# Substitutions in a nanobody against a Pseudomonas DUF2845 protein

The target was a DUF2845 domain-containing protein from Pseudomonas.

Target sequence: MRCSRGIASEGDTRQEVIDKCGEPVNKEIWEPGVRNQNTKTPKKGAAHVEFWTYGPDGGVYRKLRFIDDRLVQVEIIWK

Starting nanobody, numbered sequentially along the chain: QVQLQESGGGLVQAGGSLRLSCAASGRTGLLLKMGWFRQAPGKEREFVTAIKVKSGSTNYADSVKGRFTISRDNAKNTAYLQMNSLKPEDTAVYYCAGKAPSPYSPGILEIYWGQGTQVTVSS

A model of the two together, with the target as the first chain:
């Protein structure tokens, strides 16, 4: 993903993406939960997941997925 | 990567028709979607229409629905924009866009732009 101060790449940390691309317009944060074996919730140690939205930039948004502080996906959203 | 080249722009009277072409070259097998955006002077670039490469399903901005039609020739890797019942407010530079995964980071989708073609609709 081309940004003003560099290219955001797979494996970049959240801070590296901030340094290259600035602050997103939205963040959605899914915290890992502590679970016991008696619940139907996800297993103990579930990943920390964040979704960041950048844009609009000329009718285009980008949605980034971070798993445990690593960029794993960039989706291109245009209506 | 993918290169996009628009053609078919020009001057046309209101109520007229024009057909734009967008030829894709390079790693065209990676294309997931092709589309058209436009930018009028002093305005932000806006979505016009898109077509999914595999399914052929289409989407249109409300302002062009019923007047514009996107199609694609798979053998030529070319998208077409048929513009009918043109209005002065359709005057803009029209950009072809392509969406494809990065060859170096498949989870990272990239957008590719053409250079643009001018469409001018006179009253």
């Amino acid at each position: 993903m081309r940004c003003s101060r560099g290219i955001a790449s797979e494996g970049d940390t959240r801070q590296e993406v901030i340094d290259k691309c600035g602050e997103p317009v939205n963040k959605e944060i899914w915290e890992p939960g502590v679970r016991n074996q008696n619940t139907k919730t996800p297993k103990k140690g579930a990943a920390h997941v964040e979704f960041w939205t950048y844009g609009p930039d000329g009718g285009v948004y980008r949605k980034l997925r971070f798993i445990d502080d690593r960029l794993v996906q960039v989706e291109i959203i245009w209506k | 990567q993918v290169q996009l080249q628009e053609s078919g722009g020009g001057l046309v009277q209101a109520g007229g028709s024009l057909r734009l072409s967008c030829a894709a070259s390079g790693r065209t097998g990676l294309l997931l979607k092709m589309g058209w955006f436009r930018q009028a002077p002093g305005k932000e670039r806006e979505f016009v229409t898109a077509i999914k490469v595999k399914s052929g399903s289409t989407n249109y901005a409300d302002s062009v629905k019923g007047r514009f039609t996107i199609s694609r020739d798979n053998a030529k890797n070319t998208a077409y924009l048929q513009m009918n019942s043109l209005k002065p407010e359709d005057t803009a530079v029209y950009y072809c866009a392509g969406k494809a995964p990065s060859p170096y980071s498949p989870g990272i989708l990239e957008i590719y732009w053409g250079q643009g073609t001018q469409v001018t609709v006179s009253s």

All structures and binding changes here were computed from modelled interfaces, and none was measured.

## CDR3 beside target Glu10

The first step was Ser105Asn, in the binder's CDR3, where the serine only grazed target Glu10. The change was predicted to hurt binding severely. The variant could not be placed reliably on the target, and so faint an original contact explained little, although room for a larger side chain may have been limited. The starting design remained the parent sequence.

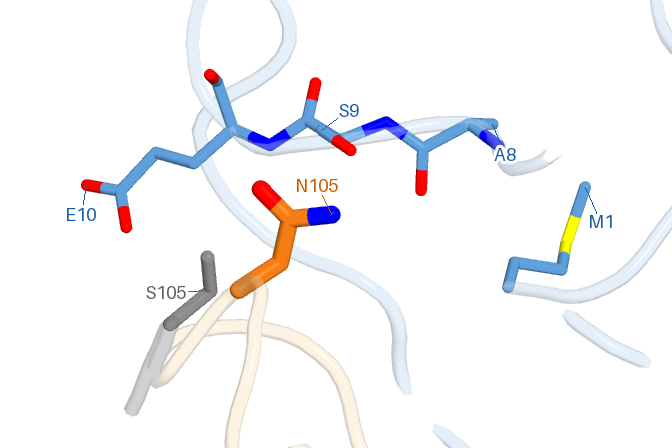
Ser105Asn overlaid on the parent pose, with the old side chain in gray, the new one in orange, and target Met1, Ala8, Ser9 and Glu10 in blue. The close-ups each come from a single predicted structure, whose polar contacts are dashed; only those that persist from model to model count as bonds in the text.

## CDR1 against target Trp78

Lys33Ala shortened a CDR1 side chain that lay against target Trp78. The variant showed greatly reduced predicted binding, and its position on the target was uncertain. Lysine's methylene groups can cover part of an indole ring, and a methyl group probably could not reach as far.

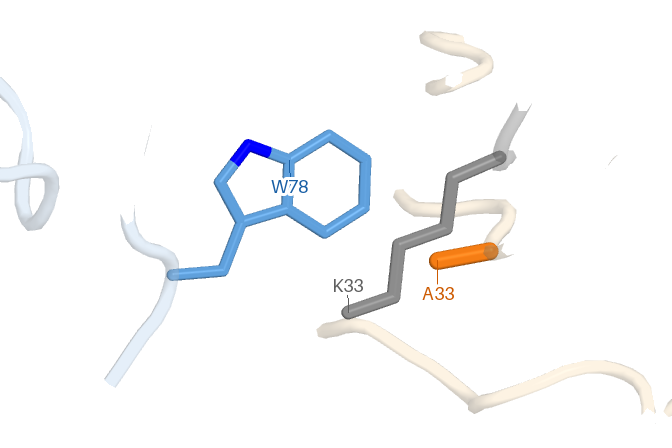
Lys33Ala beside target Trp78.

Lys33Ser put a small polar residue in place of the same lysine on target Trp78. With serine installed, the nanobody was expected to be a far inferior binder, and no dependable complex emerged. Alanine and serine both gave up length and charge, so the two effects could not be separated, but the original contact pointed toward lost packing.

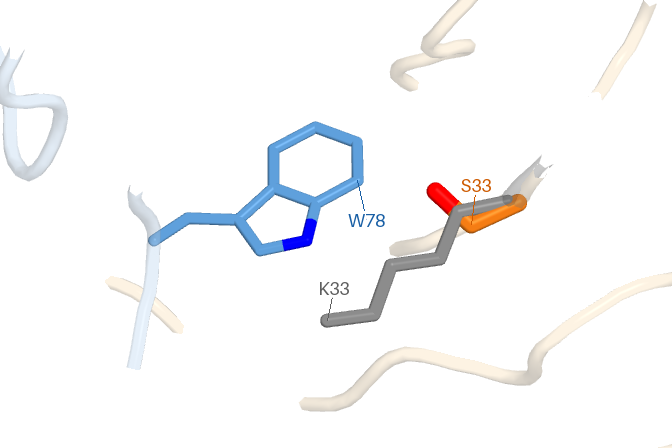
Lys33Ser superimposed on the parent pose, with target Trp78.

## CDR3 along the target's strands

Glu110Asp altered a CDR3 residue that hydrogen-bonded to the backbone of target Met1. The substitution hurt computed binding badly and left the binding mode unresolved. Aspartate kept the charge but was one methylene shorter, which suggested that the reach of the carboxylate mattered.

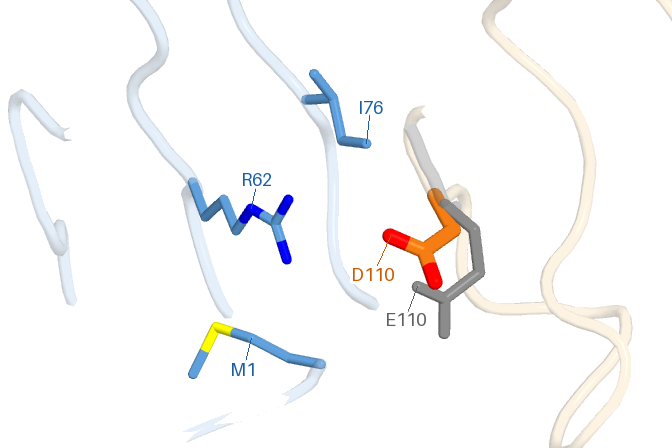
Glu110Asp with target Met1, Arg62 and Ile76.

Next came Ile108Asn, at a binder isoleucine nestled among target Glu10, Leu71, Gln73 and Val74. This variant showed much weaker modelled binding. Its contacts could not be assigned, but an amide, which is costly to strip of water, was probably a poor replacement for branched hydrocarbon in a packed site.

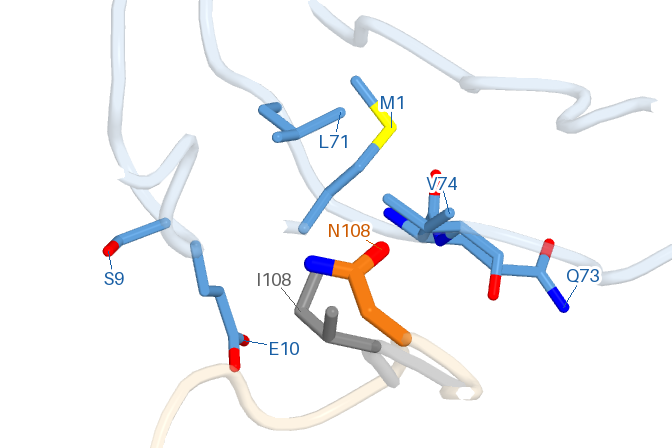
Ile108Asn overlaid on the parent pose, among target residues including Glu10, Leu71, Gln73 and Val74.

## Around target Trp78 and the preceding strand

Ala50Gly removed a CDR2 methyl group that just brushed target Trp78. With glycine there, the nanobody was predicted to be a much poorer binder, with no well-defined placement. The marginal contact did not account for so large a loss; added flexibility in the binder's backbone was one possibility.

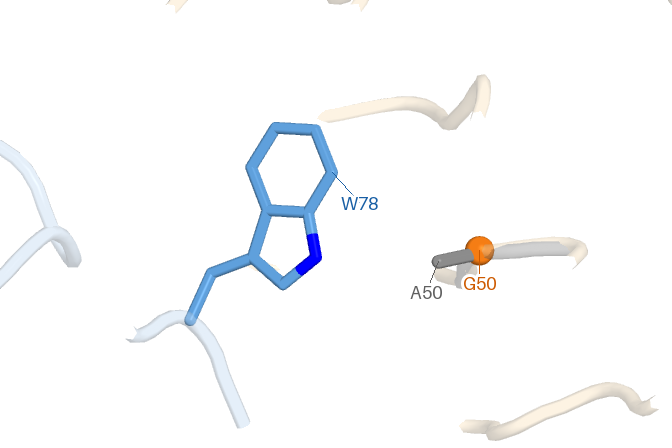
Ala50Gly set on the parent pose near target Trp78.

Lys99His replaced a CDR3 lysine with several roles: it formed a salt bridge with target Glu75, donated a hydrogen bond to the Ile76 backbone, and leaned on Ile76 and Trp78. The change was computed to hurt binding sharply. No trustworthy geometry resulted, but histidine, being shorter and mostly uncharged, seemed unlikely to span the same partners.

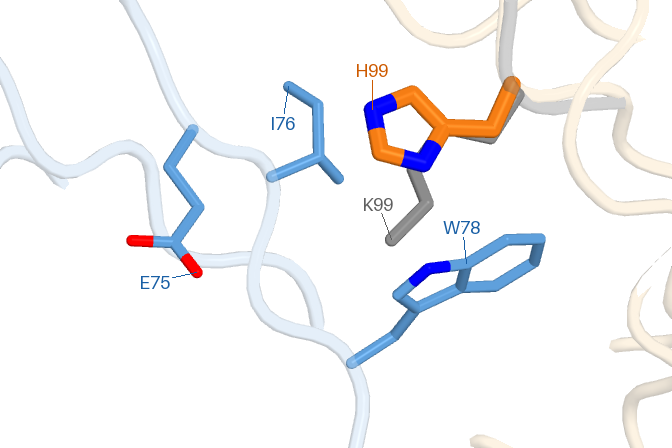
Lys99His with target Glu75, Ile76 and Trp78.

Lys99Arg offered target Glu75, Ile76 and Trp78 a different long, positive side chain. The variant showed far lower predicted binding and could not be positioned with confidence either. Charge alone was apparently insufficient. Together, the two substitutions suggested a site suited to lysine's slender chain and compact tip, where a ring or a broad guanidinium group fitted poorly.

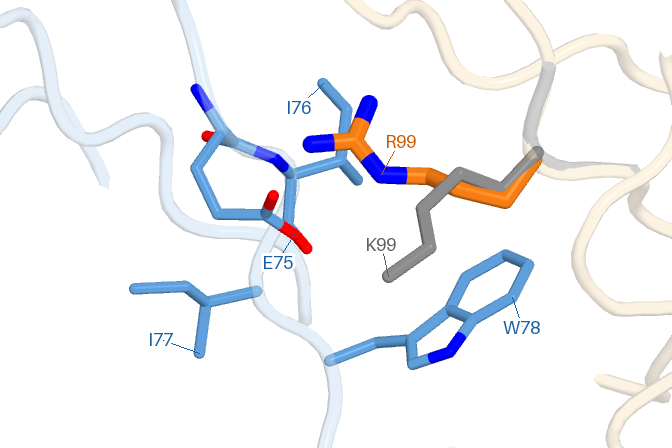
Lys99Arg superimposed on the parent pose, with target Glu75, Ile76, Ile77 and Trp78.

Ile108Ala trimmed the binder side chain that touched target Glu10, Leu71, Gln73 and Val74. With alanine installed, the design was expected to bind far less well, and its pose was indeterminate. Read alongside the asparagine result, this implied that the position needed bulk as well as nonpolar character.

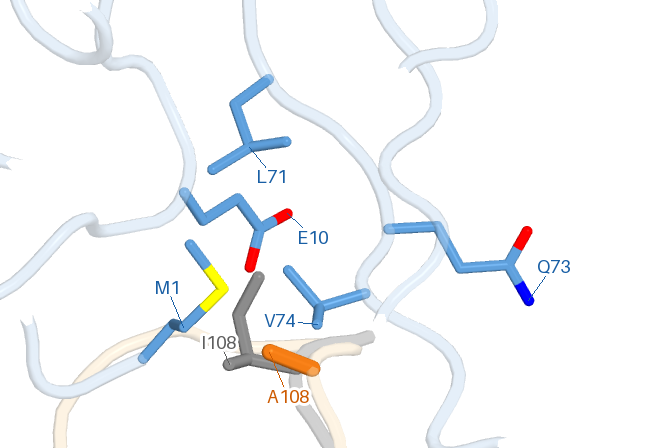
Ile108Ala overlaid on the parent pose, with target Met1, Glu10, Leu71, Gln73 and Val74.

Ala97Ser added a hydroxyl at the base of CDR3, where the alanine sat against target Trp78. The change hurt modelled binding heavily and yielded no reliable set of contacts. A likely cost was burying a polar group beside the indole without a hydrogen-bonding partner.

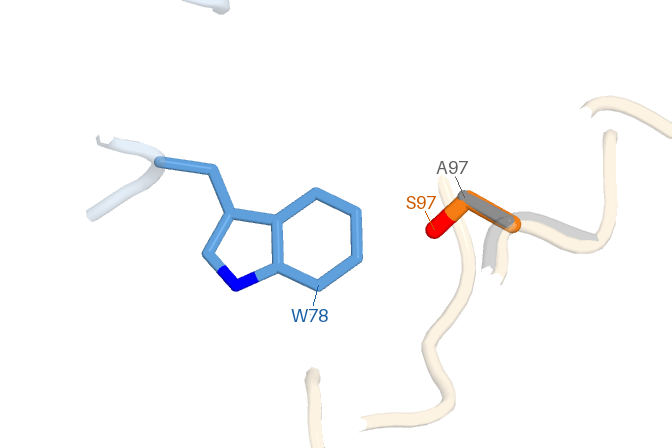
Ala97Ser set on the parent pose beside target Trp78.

Leu109Ile moved the branch point of a CDR3 residue that made a main-chain hydrogen bond with target Val74 and rested along Val74, Glu75 and Ile76. The variant showed essentially unchanged predicted binding. Isoleucine kept all these contacts, consistent with backbone pairing that tolerated different side chains. The substitution was not carried forward.

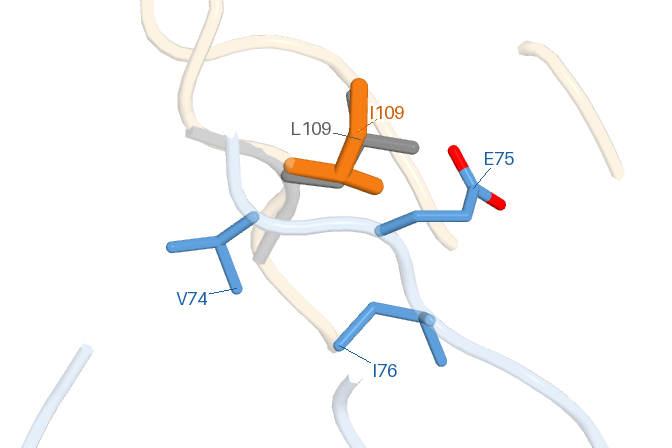
Leu109Ile alongside target Val74, Glu75 and Ile76.

## The loop residues Lys79 and Glu10 of the target

Asn59Asp changed a CDR2 amide that hydrogen-bonded to the backbone of target Lys79. With aspartate in place, the nanobody was predicted to be a greatly inferior binder, and no convincing complex was obtained. Aspartate lacks the amide's donor, and its charge may also have been unwelcome near the oxygens at the end of the modelled target chain.

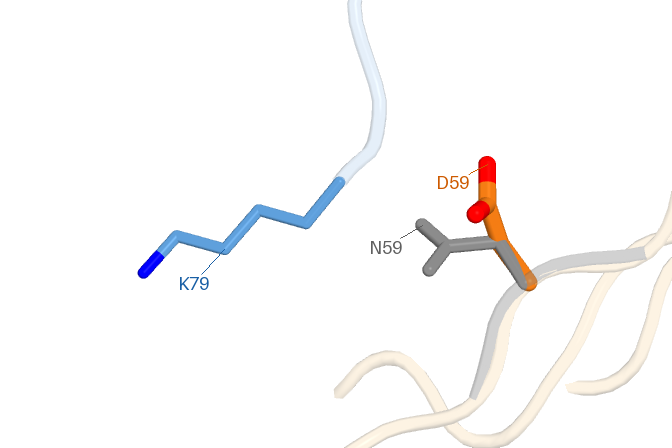
Asn59Asp superimposed on the parent pose, with target Lys79.

Ser105Tyr placed an aromatic ring where the binder's serine had lightly touched target Glu10. The change was predicted to hurt binding drastically, again leaving the pose in doubt. Both replacements here were larger than serine, so crowding or a disturbed CDR3 conformation was plausible. The parent sequence was still the starting design.

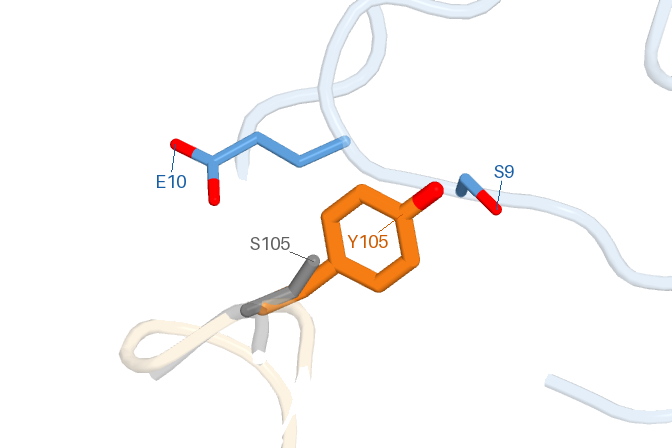
Ser105Tyr overlaid on the parent pose near target Ser9 and Glu10.

## CDR3 over target Ile76 and Trp78

Ile111Leu rearranged a CDR3 side chain that pressed against target Ile76 and Trp78. The variant showed improved predicted binding and became the parent sequence. Leucine retained Trp78 and touched target Val60 in place of Ile76. Elsewhere, binder Ser105 settled against target Glu10, while binder Asn59 lost its hydrogen bond to target Lys79. Branching farther from the backbone probably suited this nonpolar patch better. The gain also suggested that losing the Asn59 bond had not been the whole problem with Asn59Asp.

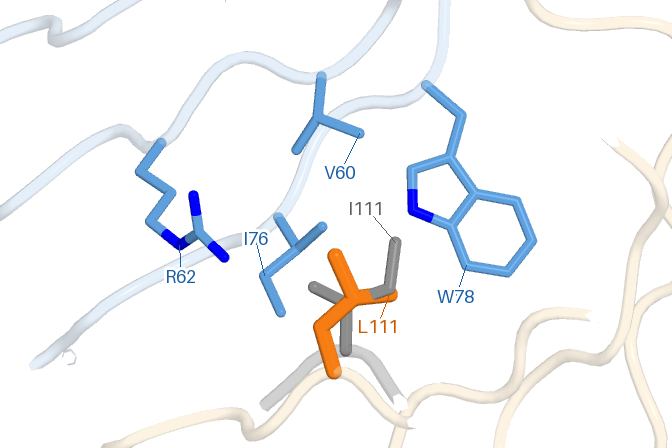
Ile111Leu with target Val60, Arg62, Ile76 and Trp78.

## CDR2 outside the contact surface

Ser57Gly, made on the parent sequence carrying Leu111, affected a CDR2 residue with no persistent target contact. With glycine installed, the design was expected to be an inferior binder, and the substitution was dropped. Glycine made no lasting contact either, so the interface offered no direct explanation, though CDR2 may have become looser.

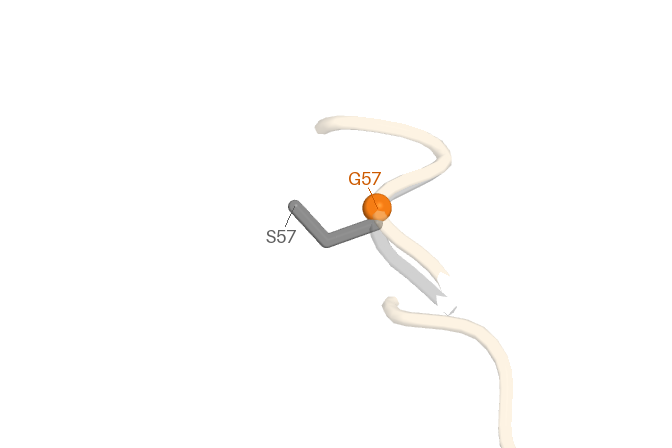
Ser57Gly, with no target residue near enough to be drawn.

## The backbone pairing at target Val74

Leu109Glu, also made with Leu111 present, introduced a charge at the binder residue that paired with target Val74 and lay along Val74, Glu75 and Ile76. The change was computed to help binding and was kept. Glutamate preserved the main-chain bond and the packing against Glu75 and Ile76, gave up packing against Val74, and added a hydrogen bond to the Ile76 backbone.

Nearby, binder Leu111 gained contact with target Ile76, binder Lys99 lost its salt bridge to target Glu75, and binder Ile108 lost contact with target Leu71. The new hydrogen bond, presumably accepted from a backbone NH and beyond the chemistry of leucine or isoleucine, may have combined with the added packing to outweigh those losses.

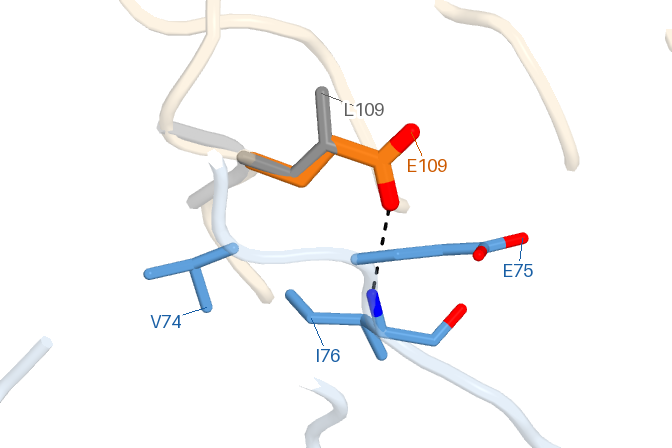
Leu109Glu alongside target Val74, Glu75 and Ile76.

## The whole interface

The best design carried Ile111Leu and Leu109Glu, and its predicted binding was far better than that of the starting nanobody.

Final sequence: QVQLQESGGGLVQAGGSLRLSCAASGRTGLLLKMGWFRQAPGKEREFVTAIKVKSGSTNYADSVKGRFTISRDNAKNTAYLQMNSLKPEDTAVYYCAGKAPSPYSPGIEELYWGQGTQVTVSS

Its interface was modelled with confidence. In that complex, binder Ser105 hydrogen-bonded to target Glu10 and the bond from binder Asn59 to target Lys79 was present again, whereas binder Glu110 no longer showed its bond to target Met1.

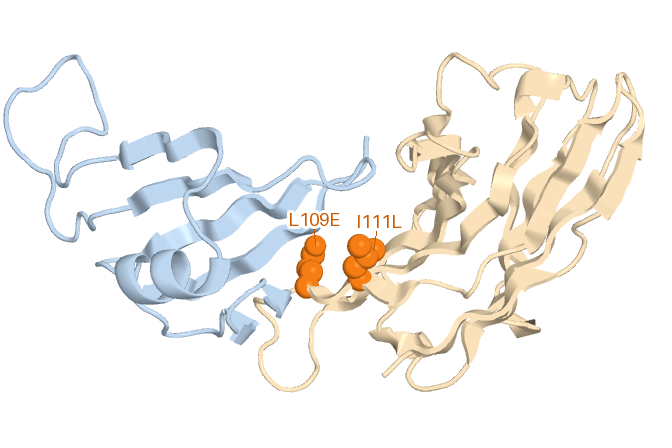
The final complex, with the target in pale blue, the binder in pale orange, and side chains that differ from the start as orange spheres.

The predictions favored a binder that enclosed target Trp78 and paired with the strand leading up to it. Binder Lys33, Phe37, Phe47, Ala97, Lys99 and Leu111 surrounded the tryptophan. Among the residues compared, the preferences were a long side chain at 33, a small nonpolar one at 97, lysine itself at 99, and leucine over isoleucine at 111. In the framework, which was never varied, Phe37 and Trp113 covered target Val60, and Arg45 bonded to the backbone of target Asp57 and Gly58.

Along the strand, the favored arrangement had binder Gly107 and Glu109 pairing with the main chain of target Val74, a bulky hydrophobic residue at 108, and a side chain at 109 able to hydrogen-bond to the target's Ile76 backbone. The predictions argued against enlarging binder Ser105, shortening Glu110, making Asn59 acidic, or placing glycine at 50 or 57, and they consistently disfavored thinning the packing around target Trp78.